Researcher: The target is a diamine N-acetyltransferase protein from the Terrabacteria group: MVRIEKLHEQNVKDCLHLKVTEDQDSFVSSFTESLAKAFIYYNQVTPFVIYNGTRVVGFILIRFNPDQNNYFIWQFLIDQHDQGKGYGEKALLQTIDWIRMDPRNQEIVTTYKIGNEKAVNLFNKFGFEQFEKIEDEVNVKLSL

The starting nanobody, numbered sequentially along its chain, is: EVQLVESGGGLVQAGGSLRLSCVASGISVSNAAIAWYRQPPGNERDWVATITENKIYYADSVKGRFTVSRDNAKNTLYLQMNSLEPEDTATYYCWDIRKDIWGQGTLVTVSS

Predicted starting complex, target first:
Amino acid sequence: MVRIEKLHEQNVKDCLHLKVTEDQDSFVSSFTESLAKAFIYYNQVTPFVIYNGTRVVGFILIRFNPDQNNYFIWQFLIDQHDQGKGYGEKALLQTIDWIRMDPRNQEIVTTYKIGNEKAVNLFNKFGFEQFEKIEDEVNVKLSL
Amino acid sequence: EVQLVESGGGLVQAGGSLRLSCVASGISVSNAAIAWYRQPPGNERDWVATITENKIYYADSVKGRFTVSRDNAKNTLYLQMNSLEPEDTATYYCWDIRKDIWGQGTLVTVSS
């Protein structure tokens, strides 16, 4: 059973072992980098741990942008050994559900690098649409 | 109140065709983001296709066999399913992604 839960002191160590494949290293920030961002932007971000049953399989970091009334999915990581099992899809659905509960939100935005086919396939399922391409990154959004 | 109602399911022989309908009320299908999912017996829901204002996306397993279309006058989405296989047996749902509304589903059974 896939679920998301906020990051807290009892689950943070289990996240330290999360890794993507070598092909993905250039597309995806590490959990440690995400934690540093969460510390710096602590009042704007919400970090989620992704579970399958009792096992940590991934991590999501979202940020609320009050100037634009949107959420940005800043980091989205599934451990290399847990990819291709639908865990990302289920975690994204629950993240969207969490965001819907914030009445300020008008849209969800994210960015991925060109060549990240797993990100493309995942966000297409949920109807995210490209609105911008800058250098090697694509910006996509879902209006709510 | 937003509602989606699927229909058109039934029993069909392998190689046959069916067209499913997703009738919307409380929203306009012309500018909605709607996905088709299916749930095979005893399994989890699988993504089938997504239609937005601008694009249509299909799962690899159905690409070339299934087509999504709109009828704005009837406020209805269609899923045309051709070359059906027993593995396509499932309950089919439409889902308004933005409103988070699911239909009740319609059962498709493909016999060999």
């Amino acid at each position: 059973m896939v679920r998301i839960e906020k990051l807290h002191e009892q689950n943070v160590k289990d996240c330290l072992h999360l890794k993507v494949t070598e092909d993905q290293d250039s597309f995806v920030s590490s959990f440690t980098e995400s934690l540093a961002k969460a510390f710096i932007y602590y009042n704007q971000v919400t970090p989620f741990v992704i579970y399958n049953g009792t096992r940590v399989v991934g991590f999501i970091l979202i940020r609320f942008n009050p100037d634009q009334n949107n959420y940005f999915i800043w980091q989205f990581l599934i451990d290399q050994h847990d990819q291709g099992k639908g865990y990302g899809e289920k975690a994204l659905l629950q993240t969207i559900d969490w965001i819907r509960m914030d009445p300020r939100n008008q849209e969800i935005v994210t960015t991925y690098k060109i060549g990240n086919e797993k990100a493309v396939n995942l966000f297409n399922k949920f109807g995210f649409e490209q609105f911008e391409k800058i250098e090697d990154e694509v910006n996509v959004k879902l209006s709510l | 109140e937003v509602q989606l109602v699927e229909s058109g399911g039934g029993l069909v022989q392998a190689g046959g065709s069916l067209r499913l309908s997703c009738v919307a009320s409380g929203i306009s299908v012309s500018n909605a983001a709607i996905a088709w999912y299916r749930q095979p017996p005893g399994n989890e829901r699988d993504w089938v296709a997504t239609i937005t204002e601008n694009k249509i996306y299909y799962a690899d397993s159905v690409k070339g066999r299934f087509t999504v279309s709109r009828d704005n006058a009837k406020n209805t989405l269609y899923l045309q399913m051709n070359s059906l296989e027993p593995e396509d047996t499932a309950t089919y749902y439409c889902w308004d992604i933005r409103k988070d509304i699911w239909g009740q589903g319609t059962l498709v059974t493909v016999s060999s």

Modeller: All structures and binding outcomes here are computer predictions, not measurements.

Researcher: Might a variant with A35H, Y57I and R98T be expected to bind more poorly?

Modeller: Yes, much poorer binding is expected. At the start, binder A35 in CDR1 grazes target K125, Y57 in CDR2 rests against target N124, and R98 in CDR3 hydrogen-bonds to the target's S143 backbone. The variant finds no reliable pose, and no single change can be blamed.

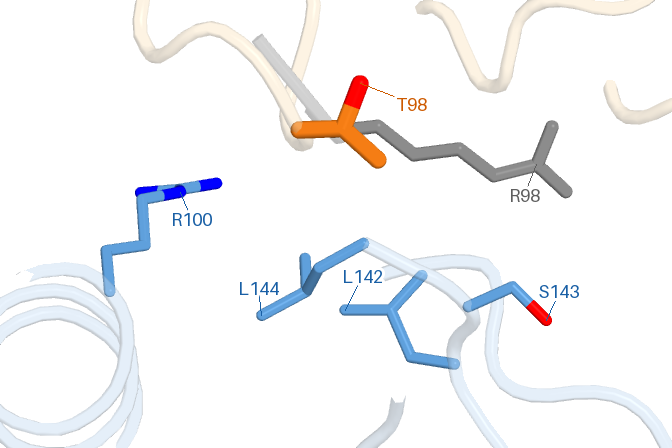
R98T overlaid on the earlier pose near target R100, L142, S143 and L144, with the old side chain gray, the new orange and target residues blue. Throughout, dashed lines are the polar contacts of just the one model drawn; the text counts only contacts that most of the models share.

Researcher: What would you expect T50D with Y57F to do to binding?

Modeller: Probably weaken it greatly, with no dependable pose. Binder T50 in CDR2 hydrogen-bonds to the target's K125 backbone. Aspartate may bring a charge into a poorly solvated spot, though Y57F also removes a hydroxyl.

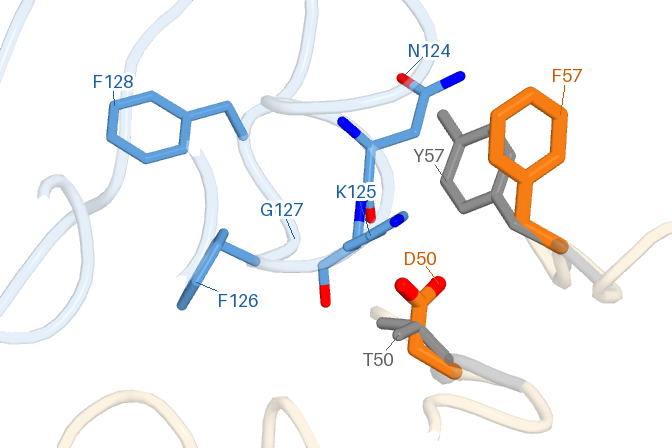
T50D and Y57F overlaid on the earlier pose, beside target N124 through F128.

Researcher: Would you class A35V as affinity-enhancing, affinity-reducing or neutral?

Modeller: Strongly affinity-reducing, by prediction, and the pose becomes uncertain. Alanine's faint contact with target K125 hardly explains that. Perhaps the position has no room for a branched side chain.

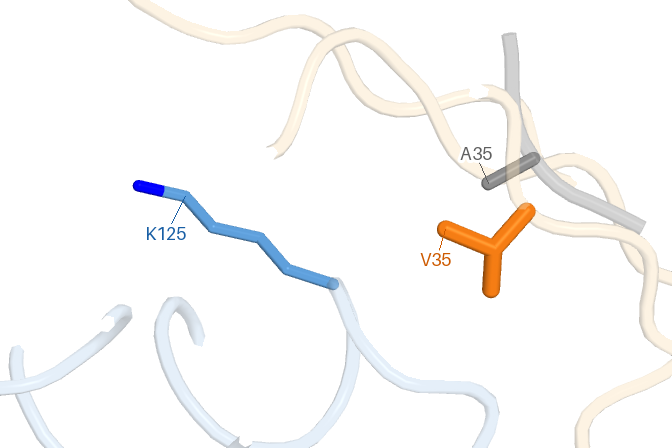
A35V beside target K125.

Researcher: Might T50G, R98Y and D100S together give poorer binding?

Modeller: Yes, far poorer in the prediction, with no trustworthy pose. They replace both residues that bond to the target backbone at K125 and S143, and remove the salt bridge from binder D100 to target R100. Any of these could matter.

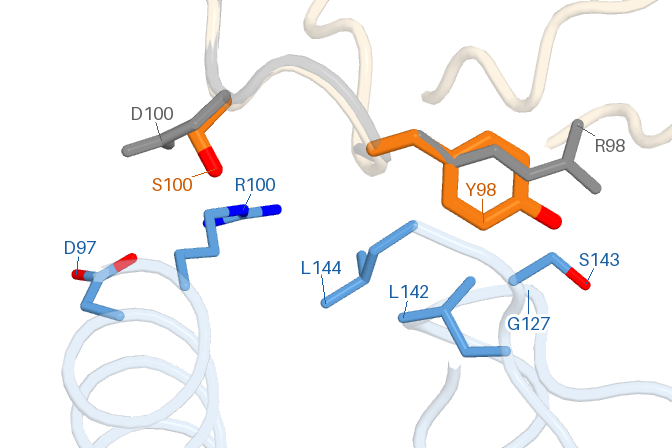
R98Y and D100S overlaid on the earlier pose, near target D97, R100 and L142 through L144.

Researcher: What should T52R, Y57T and R98G do to binding strength?

Modeller: Probably reduce it sharply; no clear pose emerges. Binder T52 in CDR2 fits against target G127 and hydrogen-bonds to target E129. Arginine complements that glutamate's charge but may be too large, and the other changes strip away contact surface.

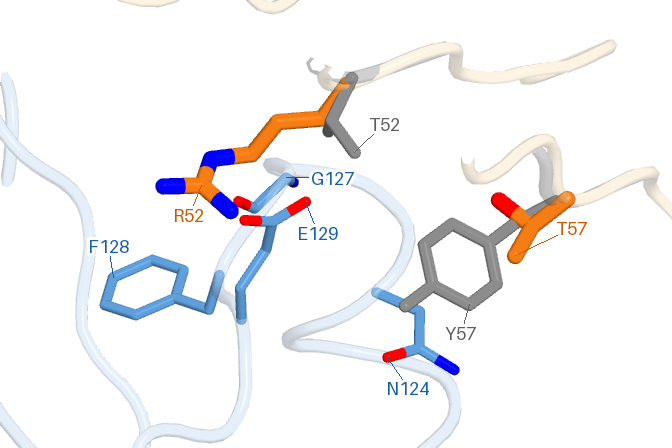
T52R and Y57T overlaid on the earlier pose, beside target N124, G127, F128 and E129.

Researcher: How would you classify T52A with Y57D and I97T?

Modeller: As heavily affinity-reducing in the model, which cannot place it reliably. Alanine cannot make threonine's bond to target E129, and aspartate replaces the ring against target N124. Binder I97 in CDR3 lies against target F126 and L142, a hydrophobic patch that may suit threonine poorly.

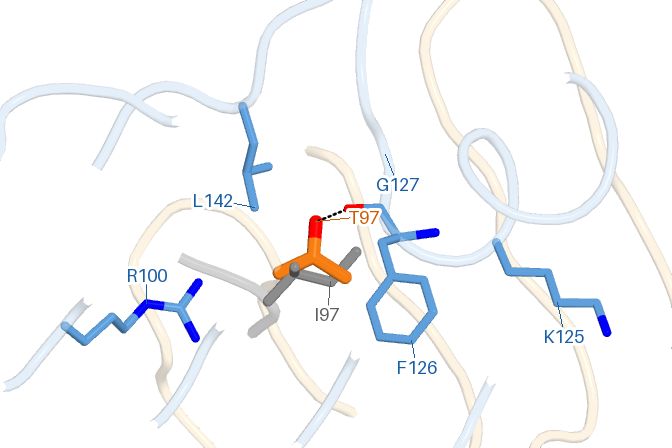
I97T near target R100, F126 and L142.

Researcher: Might K55Y be expected to bind more poorly?

Modeller: No, it should bind better, and it replaces the starting sequence as the working design. The CDR2 lysine only brushes target E129, whereas tyrosine lies against it, and binder N54 gains a backbone hydrogen bond to that glutamate. A broad ring apparently offers more here than an opposite charge.

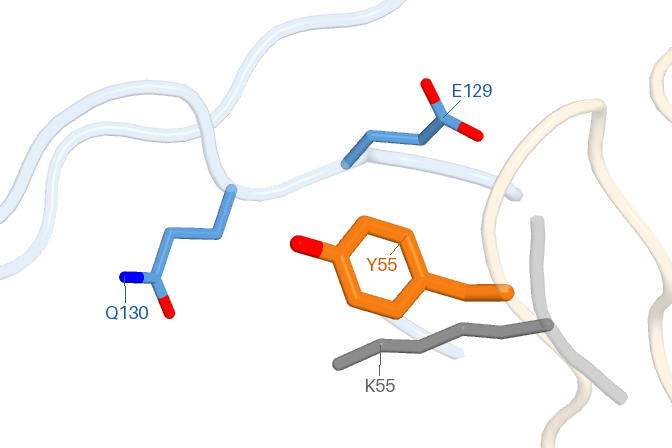
K55Y beside target E129 and Q130.

Researcher: What would you expect from Y55G, Y57N and D100S?

Modeller: Probably weaker binding, so the working design stands. Glycine gives up the packing on target E129, and binder N54's backbone bond disappears. Binder N57 still meets target N124, while S100 trades the salt bridge with target R100 for a hydrogen bond. Losing the ring at 55 plausibly contributes.

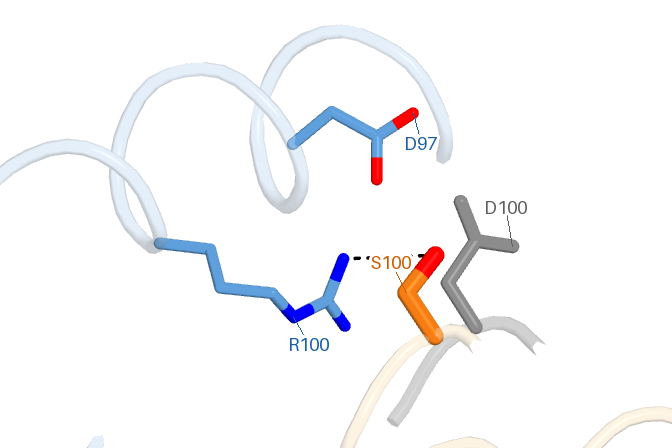
D100S beside target D97 and R100.

Researcher: Is A33V with E53K enhancing, reducing or neutral?

Modeller: Predicted to enhance affinity, and both changes join the working design. Binder A33 in CDR1 has no lasting contact, but valine reaches target G127 and L142. In CDR2, E53 has a backbone hydrogen bond to target E129, which K53 only skims. Added packing or relief of charge repulsion could each explain the gain.

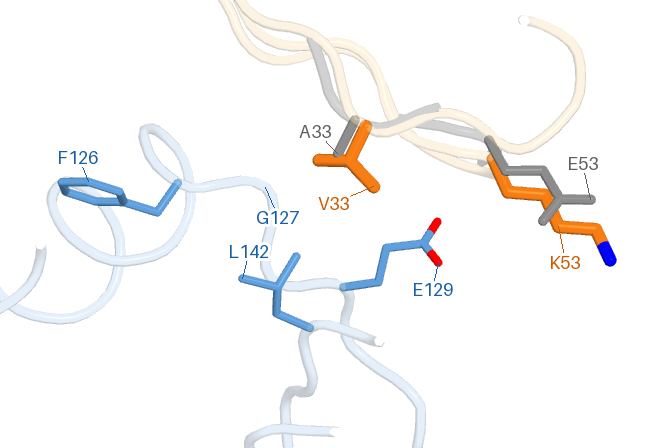
A33V and E53K near target F126, G127, E129 and L142.

Researcher: Might N31D weaken binding?

Modeller: No, binding should be similar, and the change is not kept. Neither side chain at this CDR1 position holds a contact with the target.

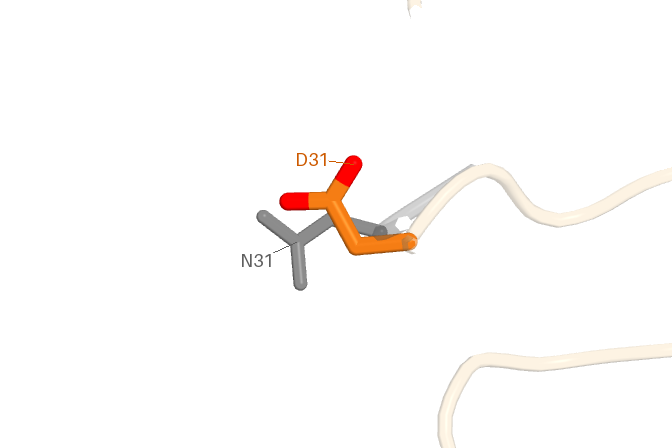
N31D, with no target residue close enough to draw.

Researcher: What would T52L with Y57N do?

Modeller: Probably weaken binding severely, leaving no credible pose. Leucine cannot make threonine's hydrogen bond to target E129. In the working design, binder Y57 touches target N124 and also bonds to the target's F128 backbone. The earlier variant with N57 kept its pose, which casts some suspicion on the leucine.

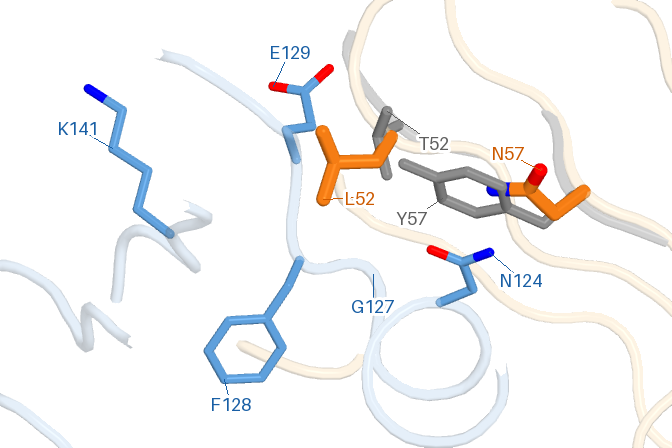
T52L and Y57N overlaid on the earlier pose, near target N124, G127, F128 and E129.

Researcher: How would you class S30G, N31D and Y57T together?

Modeller: As affinity-enhancing in the prediction, so all three enter the working design. Binder positions 30 and 31 stay off the target. T57 still meets target N124 but lacks tyrosine's bond to the F128 backbone. Binder Y55 now packs against target N124 and hydrogen-bonds to both its side chain and backbone.

That seems to outweigh losing binder N54's backbone bond to target E129, V33's contact with target L142 and R98's with target L144. A smaller residue at 57 may make room for Y55, though no variant isolates this.

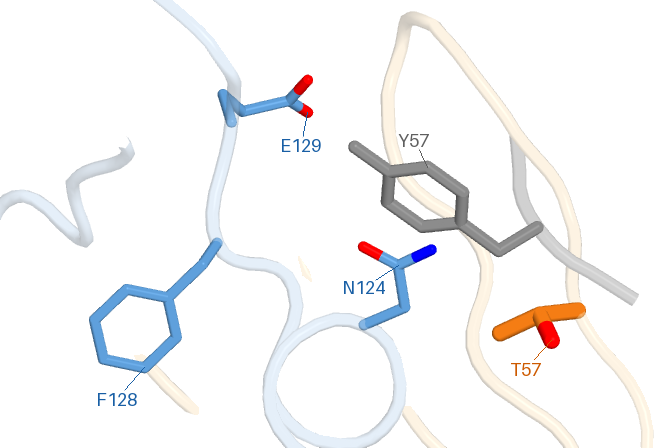
Y57T beside target N124, F128 and E129.

Researcher: Might T52I with Y55L bind more poorly?

Modeller: Yes, much poorer binding is expected, in a different pose. Binder I52 loses threonine's contacts with target G127 and E129. L55 touches only target G127, whereas tyrosine also covers N124 and E129 and bonds to N124 and the F128 backbone. Both changes remove hydroxyls that this polar stretch appears to reward.

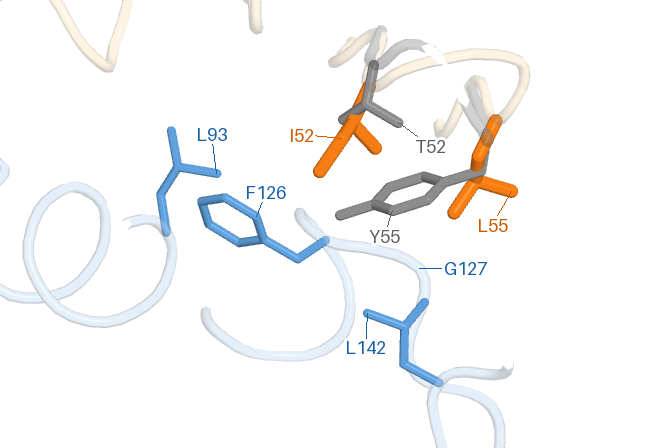
T52I and Y55L with the old binder overlaid on the new pose, near target L93, F126, G127 and L142.

Researcher: What do you expect of Y55T with R98K?

Modeller: Probably a large loss of binding. Binder T55 merely grazes target E129, its hydroxyl presumably too close to the main chain to reach tyrosine's partners. K98 keeps arginine's packing against target L142 and S143, but the backbone hydrogen bond to target R100 goes. Either loss may contribute.

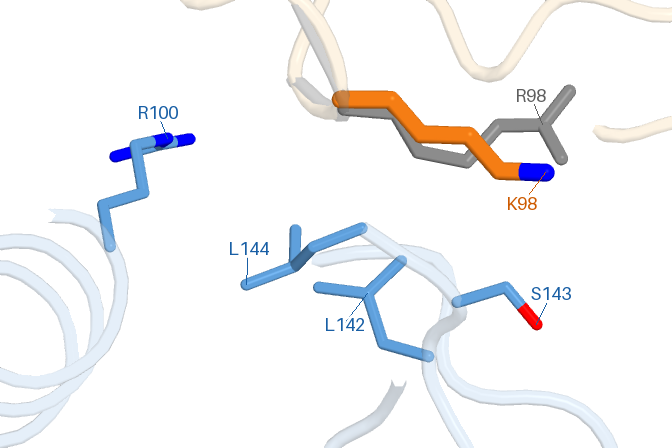
R98K near target R100, L142, S143 and L144.

Researcher: Does Y55Q enhance affinity, reduce it or leave it alone?

Modeller: It is predicted to reduce it. Glutamine makes only glancing contact with target N124, F128 and E129, without tyrosine's hydrogen bonds. Binder D100 regains its salt bridge to target R100, while binder R98 loses its backbone bond there. Polarity alone seems insufficient without the ring's shape and reach.

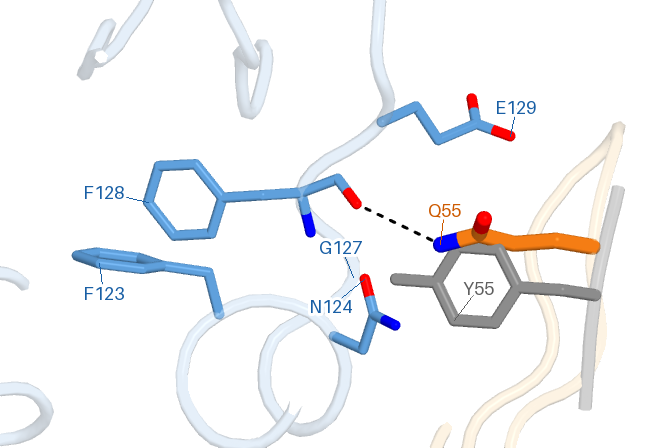
Y55Q beside target N124, G127, F128 and E129.

Researcher: Might I97H be expected to bind more poorly?

Modeller: Yes, far more poorly in the model, with no convincing pose. Binder I97 sits against target F126, with its backbone bonded to target R100. A flat, polar imidazole probably fits that hydrophobic spot badly, consistent with the earlier variant containing I97T.

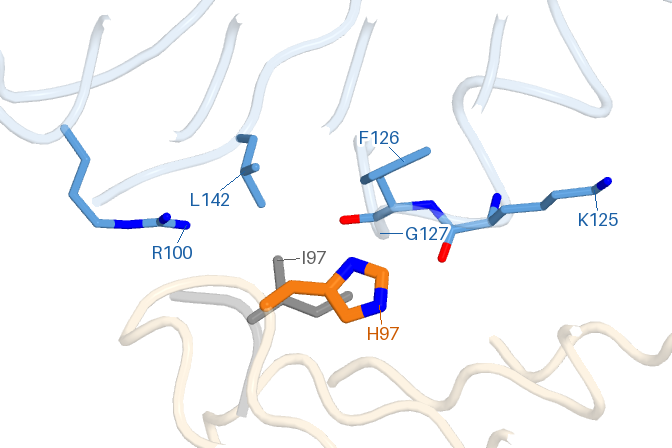
I97H near target R100, F126 and L142.

Researcher: Which design is best overall, and what does this target want?

Modeller: The working design with S30G, N31D, A33V, E53K, K55Y and Y57T has a confidently modelled interface and is predicted to bind far better than the start: EVQLVESGGGLVQAGGSLRLSCVASGISVGDAVIAWYRQPPGNERDWVATITKNYITYADSVKGRFTVSRDNAKNTLYLQMNSLEPEDTATYYCWDIRKDIWGQGTLVTVSS

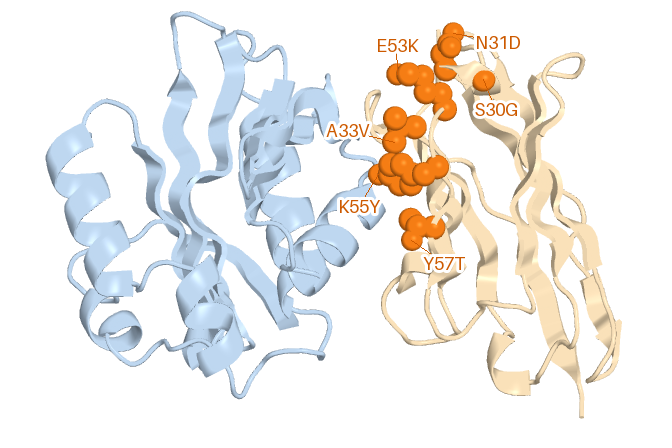
The final complex, with the target pale blue, the binder pale orange and side chains that differ from the start as orange spheres.

The predictions favor a binder that combines close packing with hydrogen bonds along target N124 through E129. Tyrosine at binder 55 has the clearest support, supplying both a ring and a far-reaching hydroxyl. Small polar residues accompany it: binder T50 bonds to the target's K125 backbone, T52 and N54 bond to target E129, and T57 rests on target N124.

Hydrophobic binder residues cover the neighboring surface, with W95 on target L93 and F126, I97 on F126, and V33 on G127. Binder R98 lies along target L142 and S143. In the framework, Y37, E44 and W47 meet target E89, K90 and K125 respectively, though no variant tests them.

The predictions argue against enlarging binder A35, putting a polar residue at 97, or giving up Y55. Replacing binder T50, T52 or R98 also looks risky, although each is only ever changed alongside other residues.